# Mutants of a minibinder against cobalt-precorrin 5A hydrolase

The target is cobalt-precorrin 5A hydrolase from Nocardia.

Target sequence: MTDSRASLDRVAVGIGLRPGTTADRIVRAVEEVVGQYRIACLATLDTRAAEPEVRAAAAILGVALLGFTAEELSAVEVAHSSPRTESAVGTPSVAESAALLAGNGESVCGRTIVDGIVVAVAYADPI

Starting binder sequence: SIERIRRELITFKIKVRIRIKRGTFPPPQARRRLEEFYRFFDKNGDEEMKRLILEAMREVEAAAQ

Here is the predicted structure of the unmutated complex.
Amino acid sequence: MTDSRASLDRVAVGIGLRPGTTADRIVRAVEEVVGQYRIACLATLDTRAAEPEVRAAAAILGVALLGFTAEELSAVEVAHSSPRTESAVGTPSVAESAALLAGNGESVCGRTIVDGIVVAVAYADPI
Amino acid sequence: SIERIRRELITFKIKVRIRIKRGTFPPPQARRRLEEFYRFFDKNGDEEMKRLILEAMREVEAAAQ
């Protein structure tokens, strides 16, 4: 199953962060990890998505912001947990789970930590 | 790999259910994606995954009504 060339350019970005993380730090961390990909949306835990600094980061990046409940993220963690997996920790973080739900379910890169912010990237939905 | 595609399907089902609850769901896109998954697992004779896909298709159809 081969994605279109346009969908390979676009990614959903999941983040995990402490309350009160500033928009500037979020934007810098996201841009560092994303590189050449175009950002389709930013995603995180719903309580973090409600914070003004996180909303500001999404606005600066020019993308939609998606929040997922802990229950929704946990369901993805269960689906992606397996014995002796190649993932670094065996269970996806908030950032990883949010990226997968916001994207097409296929990871581009797992968790990367920049300035205390966890960033994960998944391919965007084709449309 | 087959395991990766299984995980993608399960994640997609979760995403579909979330979007239906939130009313942001685009049914034609979801149907097309589920049909792609169905064709893939039908070739493999994977009756369990085919059953999960048909369940998801029924949920999509119900939401479109």

Every structure and effect on binding below is a computed estimate, not a measurement.

## The hydrophobic face and its polar borders

Binder Thr11 hydrogen-bonds to target His80 and touches Leu100, while binder Ile14 rests against target Ala75, Val76 and Leu101. Would ordering T11A+I14T give me a better binder than I have now?

Prediction: No, a far worse one is expected, with no reliable placement on the target. Alanine cannot keep the hydrogen bond, and threonine offers less hydrophobic surface than isoleucine. Either loss could be responsible.

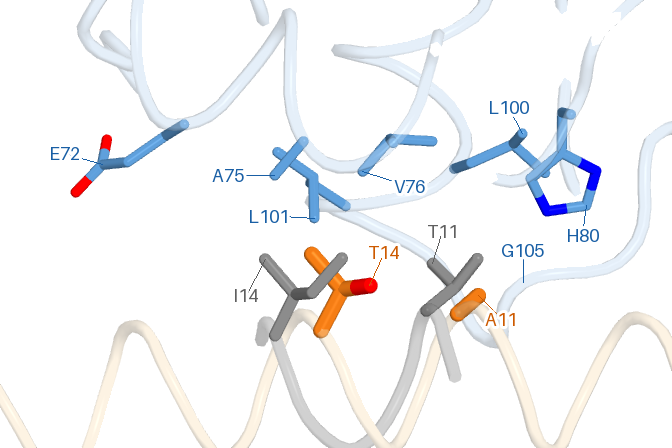
T11A+I14T near target Val76, His80 and Leu101, with old side chains gray, new ones orange and target residues blue. Dashes in these pictures mark polar contacts in a single prediction; the text follows the consensus of the predictions, so the two can differ.

Binder Arg4 forms a salt bridge with target Glu106, and binder Arg33, in helix 2, grazes target Met1 and Asn104. Can you tell me whether R4E+R33L damages the interface?

Prediction: Yes, modelled binding suffers badly, and the pose becomes uncertain. Reversing the charge near target Glu106 may turn attraction into repulsion, though R33L could also contribute.

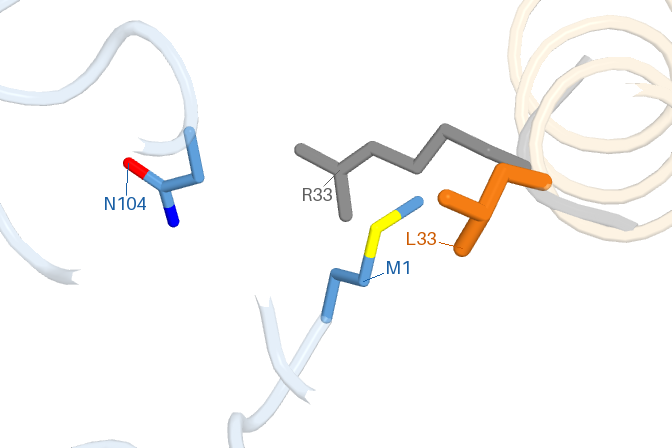
R33L, overlaid on the earlier pose, beside target Met1 and Asn104.

Next to binder Ile14 and its hydrophobic patch, Lys15 touches target Leu101, hydrogen-bonds to the Gly103 backbone and pairs with Asp125. Which way does I14Y+K15M shift affinity?

Prediction: Downward; computed affinity drops steeply. No dependable complex emerges. Tyrosine may be too bulky for the patch, and methionine keeps lysine's reach but neither of its polar interactions.

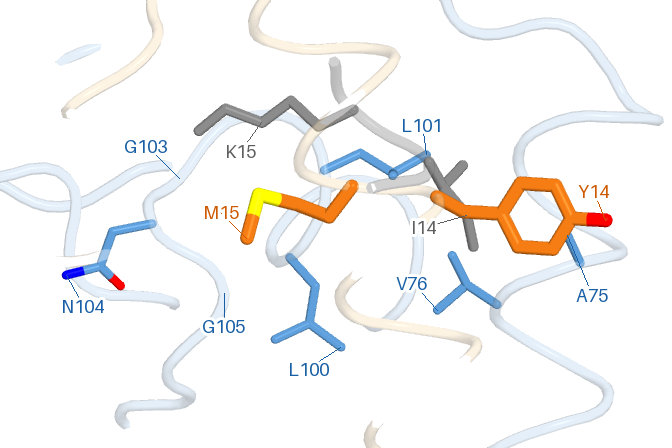
I14Y+K15M near target Ala75, Val76, Leu101 and Gly103.

Binder Ile18 lies against target Phe68, Glu72 and Leu101, while binder Arg19 only brushes target Asp125. Would ordering I18S+R19K give me a better binder?

Prediction: No, a much worse one is expected, and its position is unresolved. Small, polar serine probably gives up hydrophobic packing. R19K preserves the charge, but is not tested separately.

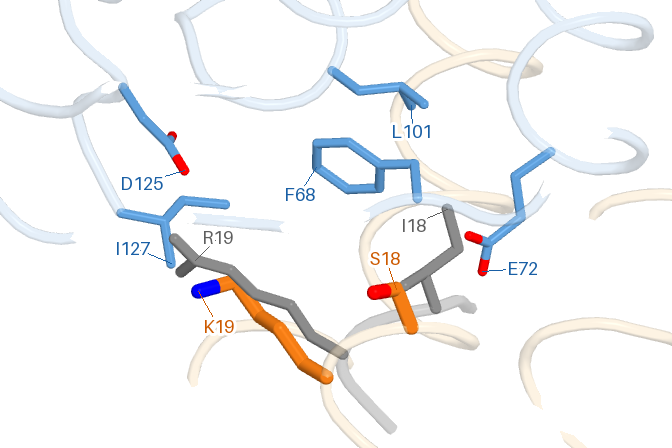
I18S+R19K near target Phe68, Leu101 and Asp125.

Binder Arg33 has only marginal contact with target Met1 and Asn104. Does R33Y damage the interface?

Prediction: Yes, modelled binding suffers, and the binder no longer docks convincingly. Arginine's charge may matter, but its faint contacts do not explain the result.

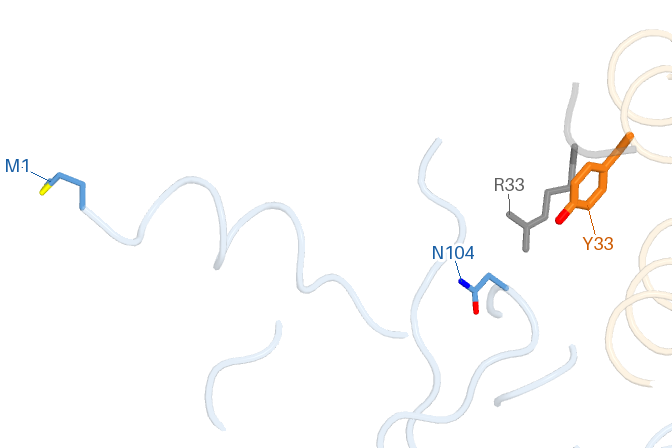
R33Y beside target Met1 and Asn104.

Binder Arg7 leans on target His80. At the far end of helix 1, binder Arg22 hydrogen-bonds to the target's Gly67 backbone and forms a salt bridge with Glu72. In which direction does R7V+R22M move affinity?

Prediction: Downward; expected affinity falls sharply, with no trustworthy pose. Valine lacks arginine's reach and methionine its charge, so the helix may lose its hold at both ends.

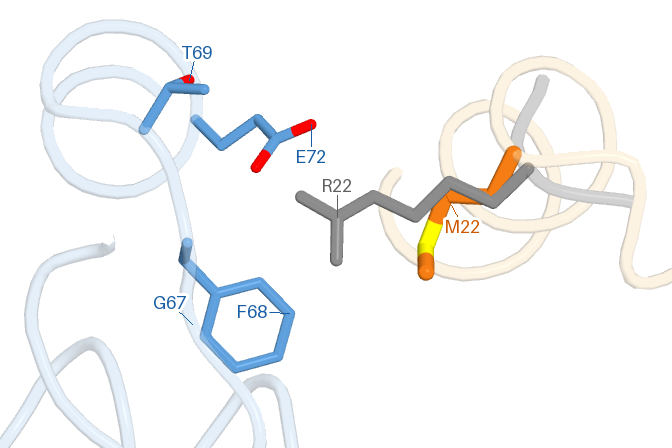
R22M, overlaid on the earlier pose, near target Gly67 and Glu72.

Binder Arg4 and Arg7 meet target Glu106 and His80, respectively. Would R4E+R7S be a better binder to order?

Prediction: No, it is predicted to be far worse and cannot be placed with confidence. Glu4 would join binder Glu8 near the acidic target Glu106, while serine may fall short of His80.

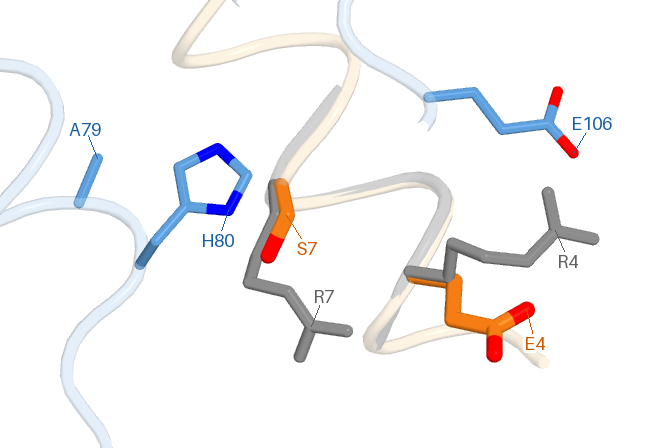
R4E+R7S, overlaid on the earlier pose, near target Ala79, His80 and Glu106.

Binder Lys15 and Arg22 each hydrogen-bond to the target backbone, and they pair with target Asp125 and Glu72, respectively. Can you tell whether K15H+R22T harms the interface?

Prediction: Yes, computed binding suffers severely, leaving no clear docking arrangement. Both replacements are shorter and largely uncharged, which probably costs both salt bridges.

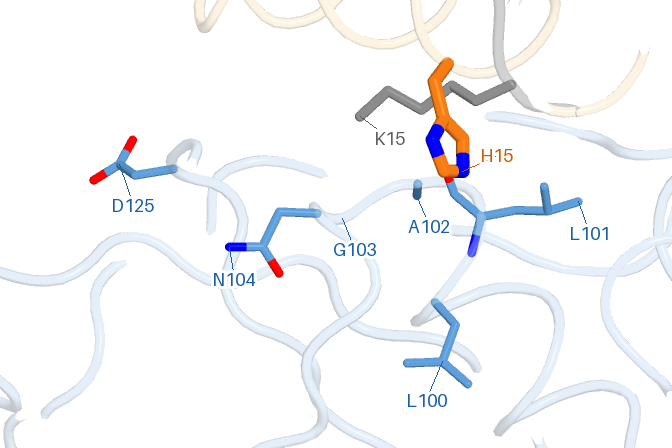
K15H near target Leu101, Gly103 and Asp125.

## The surfaces around target Ala79 and Phe68

Binder Ile10 touches target Ala79. Which way does I10K shift affinity?

Prediction: Neither way; predicted affinity is about unchanged. Lys10 still touches target Ala79, presumably because its hydrocarbon stem can stand in for isoleucine. The starting sequence remains the working design.

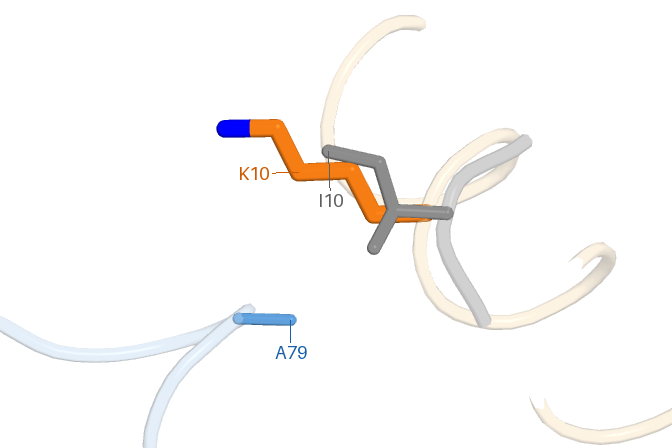
I10K beside target Ala79.

Binder Ile18 sits among target Phe68, Glu72 and Leu101. Would ordering I18K give me a better binder?

Prediction: No, a far worse one is expected, without a credible bound pose. Although target Glu72 offers an opposite charge, lysine is probably a poor partner for the hydrophobic Phe68 and Leu101.

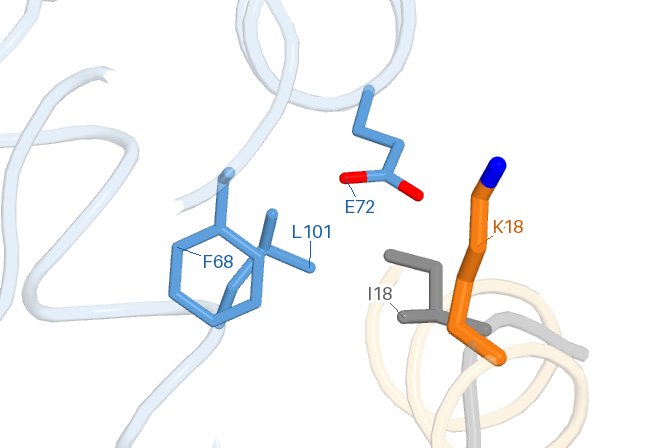
I18K, overlaid on the earlier pose, among target Phe68, Glu72 and Leu101.

Binder Glu8 lies near the like-charged target Glu106, and binder Ile18 contacts the target's Phe68 patch. Does E8Y+I18Y damage the interface?

Prediction: Yes, modelled binding suffers greatly, and new contacts cannot be assigned. A tyrosine ring may crowd the space that isoleucine fits, although the effects of the two mutations cannot be separated.

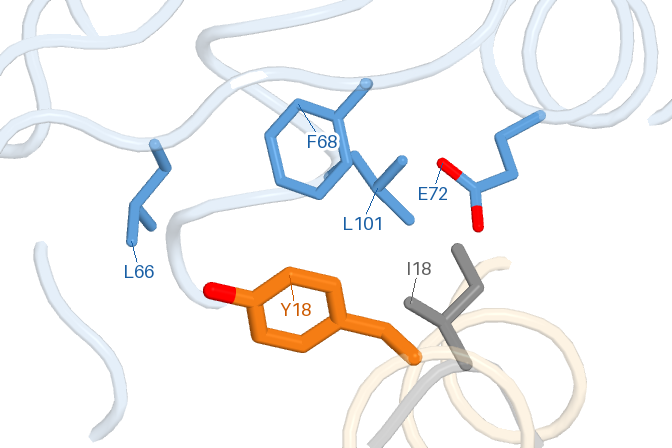
I18Y near target Leu66, Phe68, Glu72 and Leu101.

## Helix 1 and the target's loops

Binder Glu8 holds a negative charge close to Glu106 in a target loop. In which direction does E8R shift affinity?

Prediction: Upward; computed affinity rises, and E8R enters the working design. Arg8 settles against target Gly105 and Glu106, probably relieving charge repulsion. Elsewhere, binder Arg33 gains a salt bridge to target Asp125 and contact with Ile127, while binder Thr11 loses contact with target Leu100.

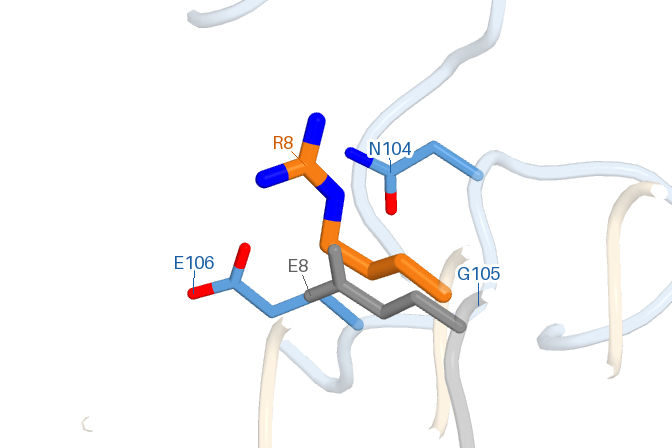
E8R near target Asn104, Gly105 and Glu106.

Binder Arg8 now rests against target Gly105 and Glu106. Would ordering R8K give me a better binder than this?

Prediction: No, an equivalent one is expected, so Arg8 stays. Lys8 touches target Glu106 and forms a salt bridge with it, while binder Arg33 loses contact with target Ile127. Either positive side chain seems to serve.

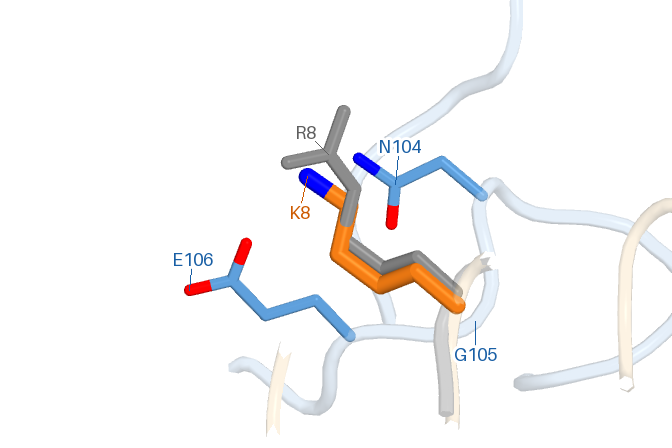
R8K near target Asn104, Gly105 and Glu106.

Binder Ile14 and Lys15 both touch target Leu101, and the lysine also engages target Gly103 and Asp125. Can you tell me whether I14F+K15Y damages the interface?

Prediction: Yes, predicted binding suffers heavily, and the docking is unreliable. As with I14Y+K15M, a ring at position 14 accompanies the loss of Lys15, so crowding, lost polar bonds or both may be responsible.

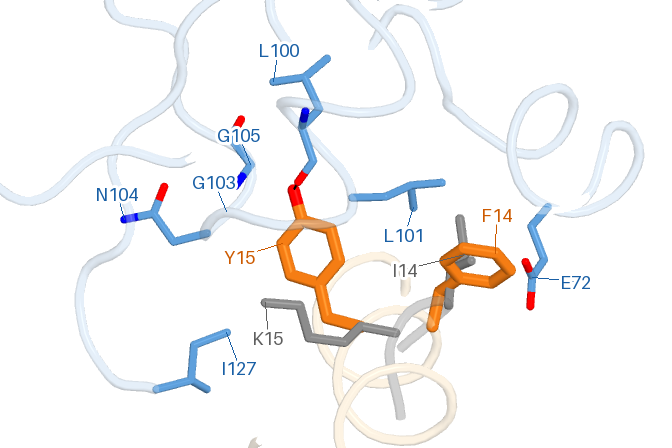
I14F+K15Y near target Leu100, Leu101 and Gly103.

Binder Arg7 contacts target His80, while binder Arg22 holds target Gly67 and Glu72. Which way does R7S+R22V move affinity?

Prediction: Downward; expected affinity drops a long way, and no convincing pose remains. The short replacements probably cannot reach the arginines' partners. Every mutant lacking Arg22 fares badly, but each also carries another mutation.

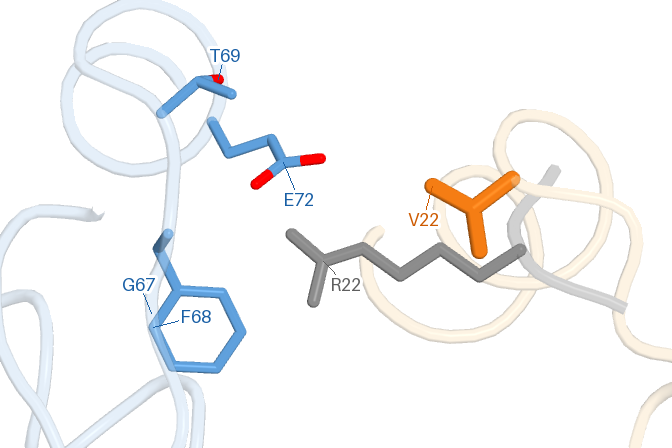
R22V, overlaid on the earlier pose, near target Gly67 and Glu72.

Binder Arg4 touches target Glu106 and forms a salt bridge with it, while binder Arg8 lies against target Gly105 and Glu106. Would ordering R4P+R8K give me a better binder?

Prediction: Yes, a better one is expected, and both mutations join the working design. Pro4 has no lasting target contact, while Lys8 touches target Gly105 and takes over the salt bridge to Glu106. Since R8K alone is neutral, R4P appears to make the difference, at least alongside Lys8. Proline is often tolerated near the start of a helix, but the contacts do not explain the gain.

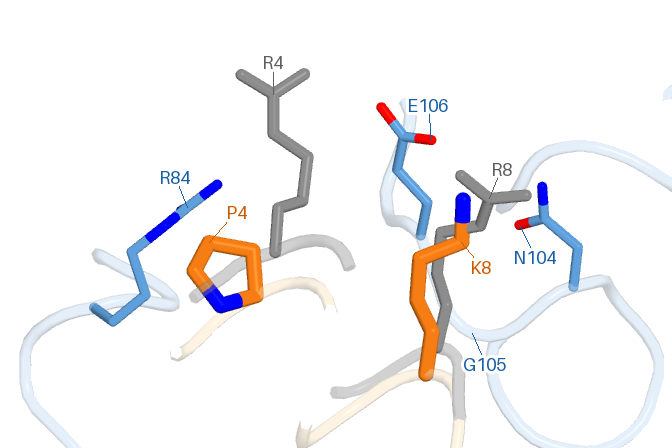
R4P+R8K near target Arg84, Gly105 and Glu106.

Binder Arg7 rests on target His80, and binder Lys8 touches target Gly105 and pairs with Glu106. Does R7Y+K8N harm the interface?

Prediction: Yes, computed binding suffers badly, and the binder's placement is uncertain. With Arg4 already gone, neutral asparagine probably leaves target Glu106 without a charged partner. Tyrosine may also fit poorly beside target His80.

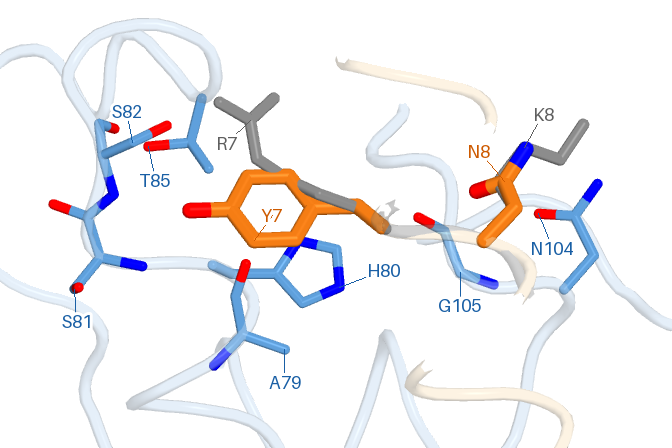
R7Y+K8N, overlaid on the earlier pose, near target Ala79, His80 and Gly105.

Binder Ile10 touches target Ala79, while Phe25, in a binder loop, has no persistent target contact. In which direction does I10K+F25L shift affinity?

Prediction: Upward; modelled affinity rises, and both mutations are kept. Lys10 forms a salt bridge with target Glu77, while Leu25 still makes no regular contact. Binder Arg7 and Thr11 lose their interactions with target His80, and binder Lys15 its packing against target Leu101. The new salt bridge may help, but I10K is neutral in the starting design and F25L is never tested alone, so neither can take sole credit.

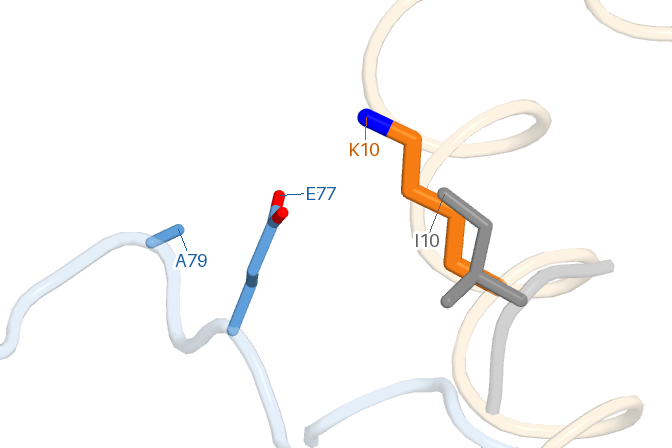
I10K near target Glu77 and Ala79.

## The whole interface

The best design overall is R4P+E8K+I10K+F25L relative to the start. Its predicted binding is far better, and its interface is modelled with confidence.

Final binder sequence: SIEPIRRKLKTFKIKVRIRIKRGTLPPPQARRRLEEFYRFFDKNGDEEMKRLILEAMREVEAAAQ

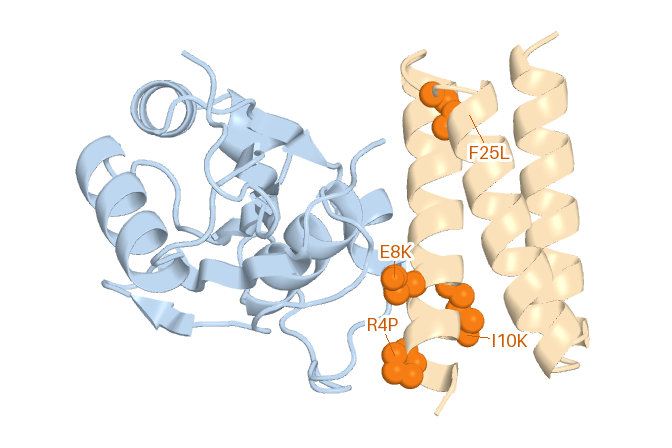
The final complex, with the target pale blue, the binder pale orange and side chains that differ from the start as orange spheres.

The predictions favor a helix with a compact hydrophobic center. Binder Ile14 covers target Ala75, Val76 and Leu101, and binder Ile18 meets target Phe68, Glu72 and Leu101. Beside them, binder Thr11 fits against target Leu100, Leu101 and Gly105, while binder Phe12, Arg19 and Gln29 gather around target Ile127.

Around that center, they favor long, positive side chains facing the target's acids: lysine or arginine at binder position 8 for target Glu106, binder Lys15 and Arg33 for target Asp125, and binder Arg22 for target Glu72. Lys15 and Arg22 also hydrogen-bond to the target backbone. Binder position 10 accepts isoleucine or lysine, the latter able to reach target Glu77, and proline suits position 4 when Lys8 is present.

They disfavor glutamate facing target Glu106, lysine at binder position 18 and tyrosine at 33. On the less specific evidence of paired mutations, they also argue against small polar or bulky aromatic residues at 14 and 18, and against giving up binder Arg7, Lys15 or Arg22.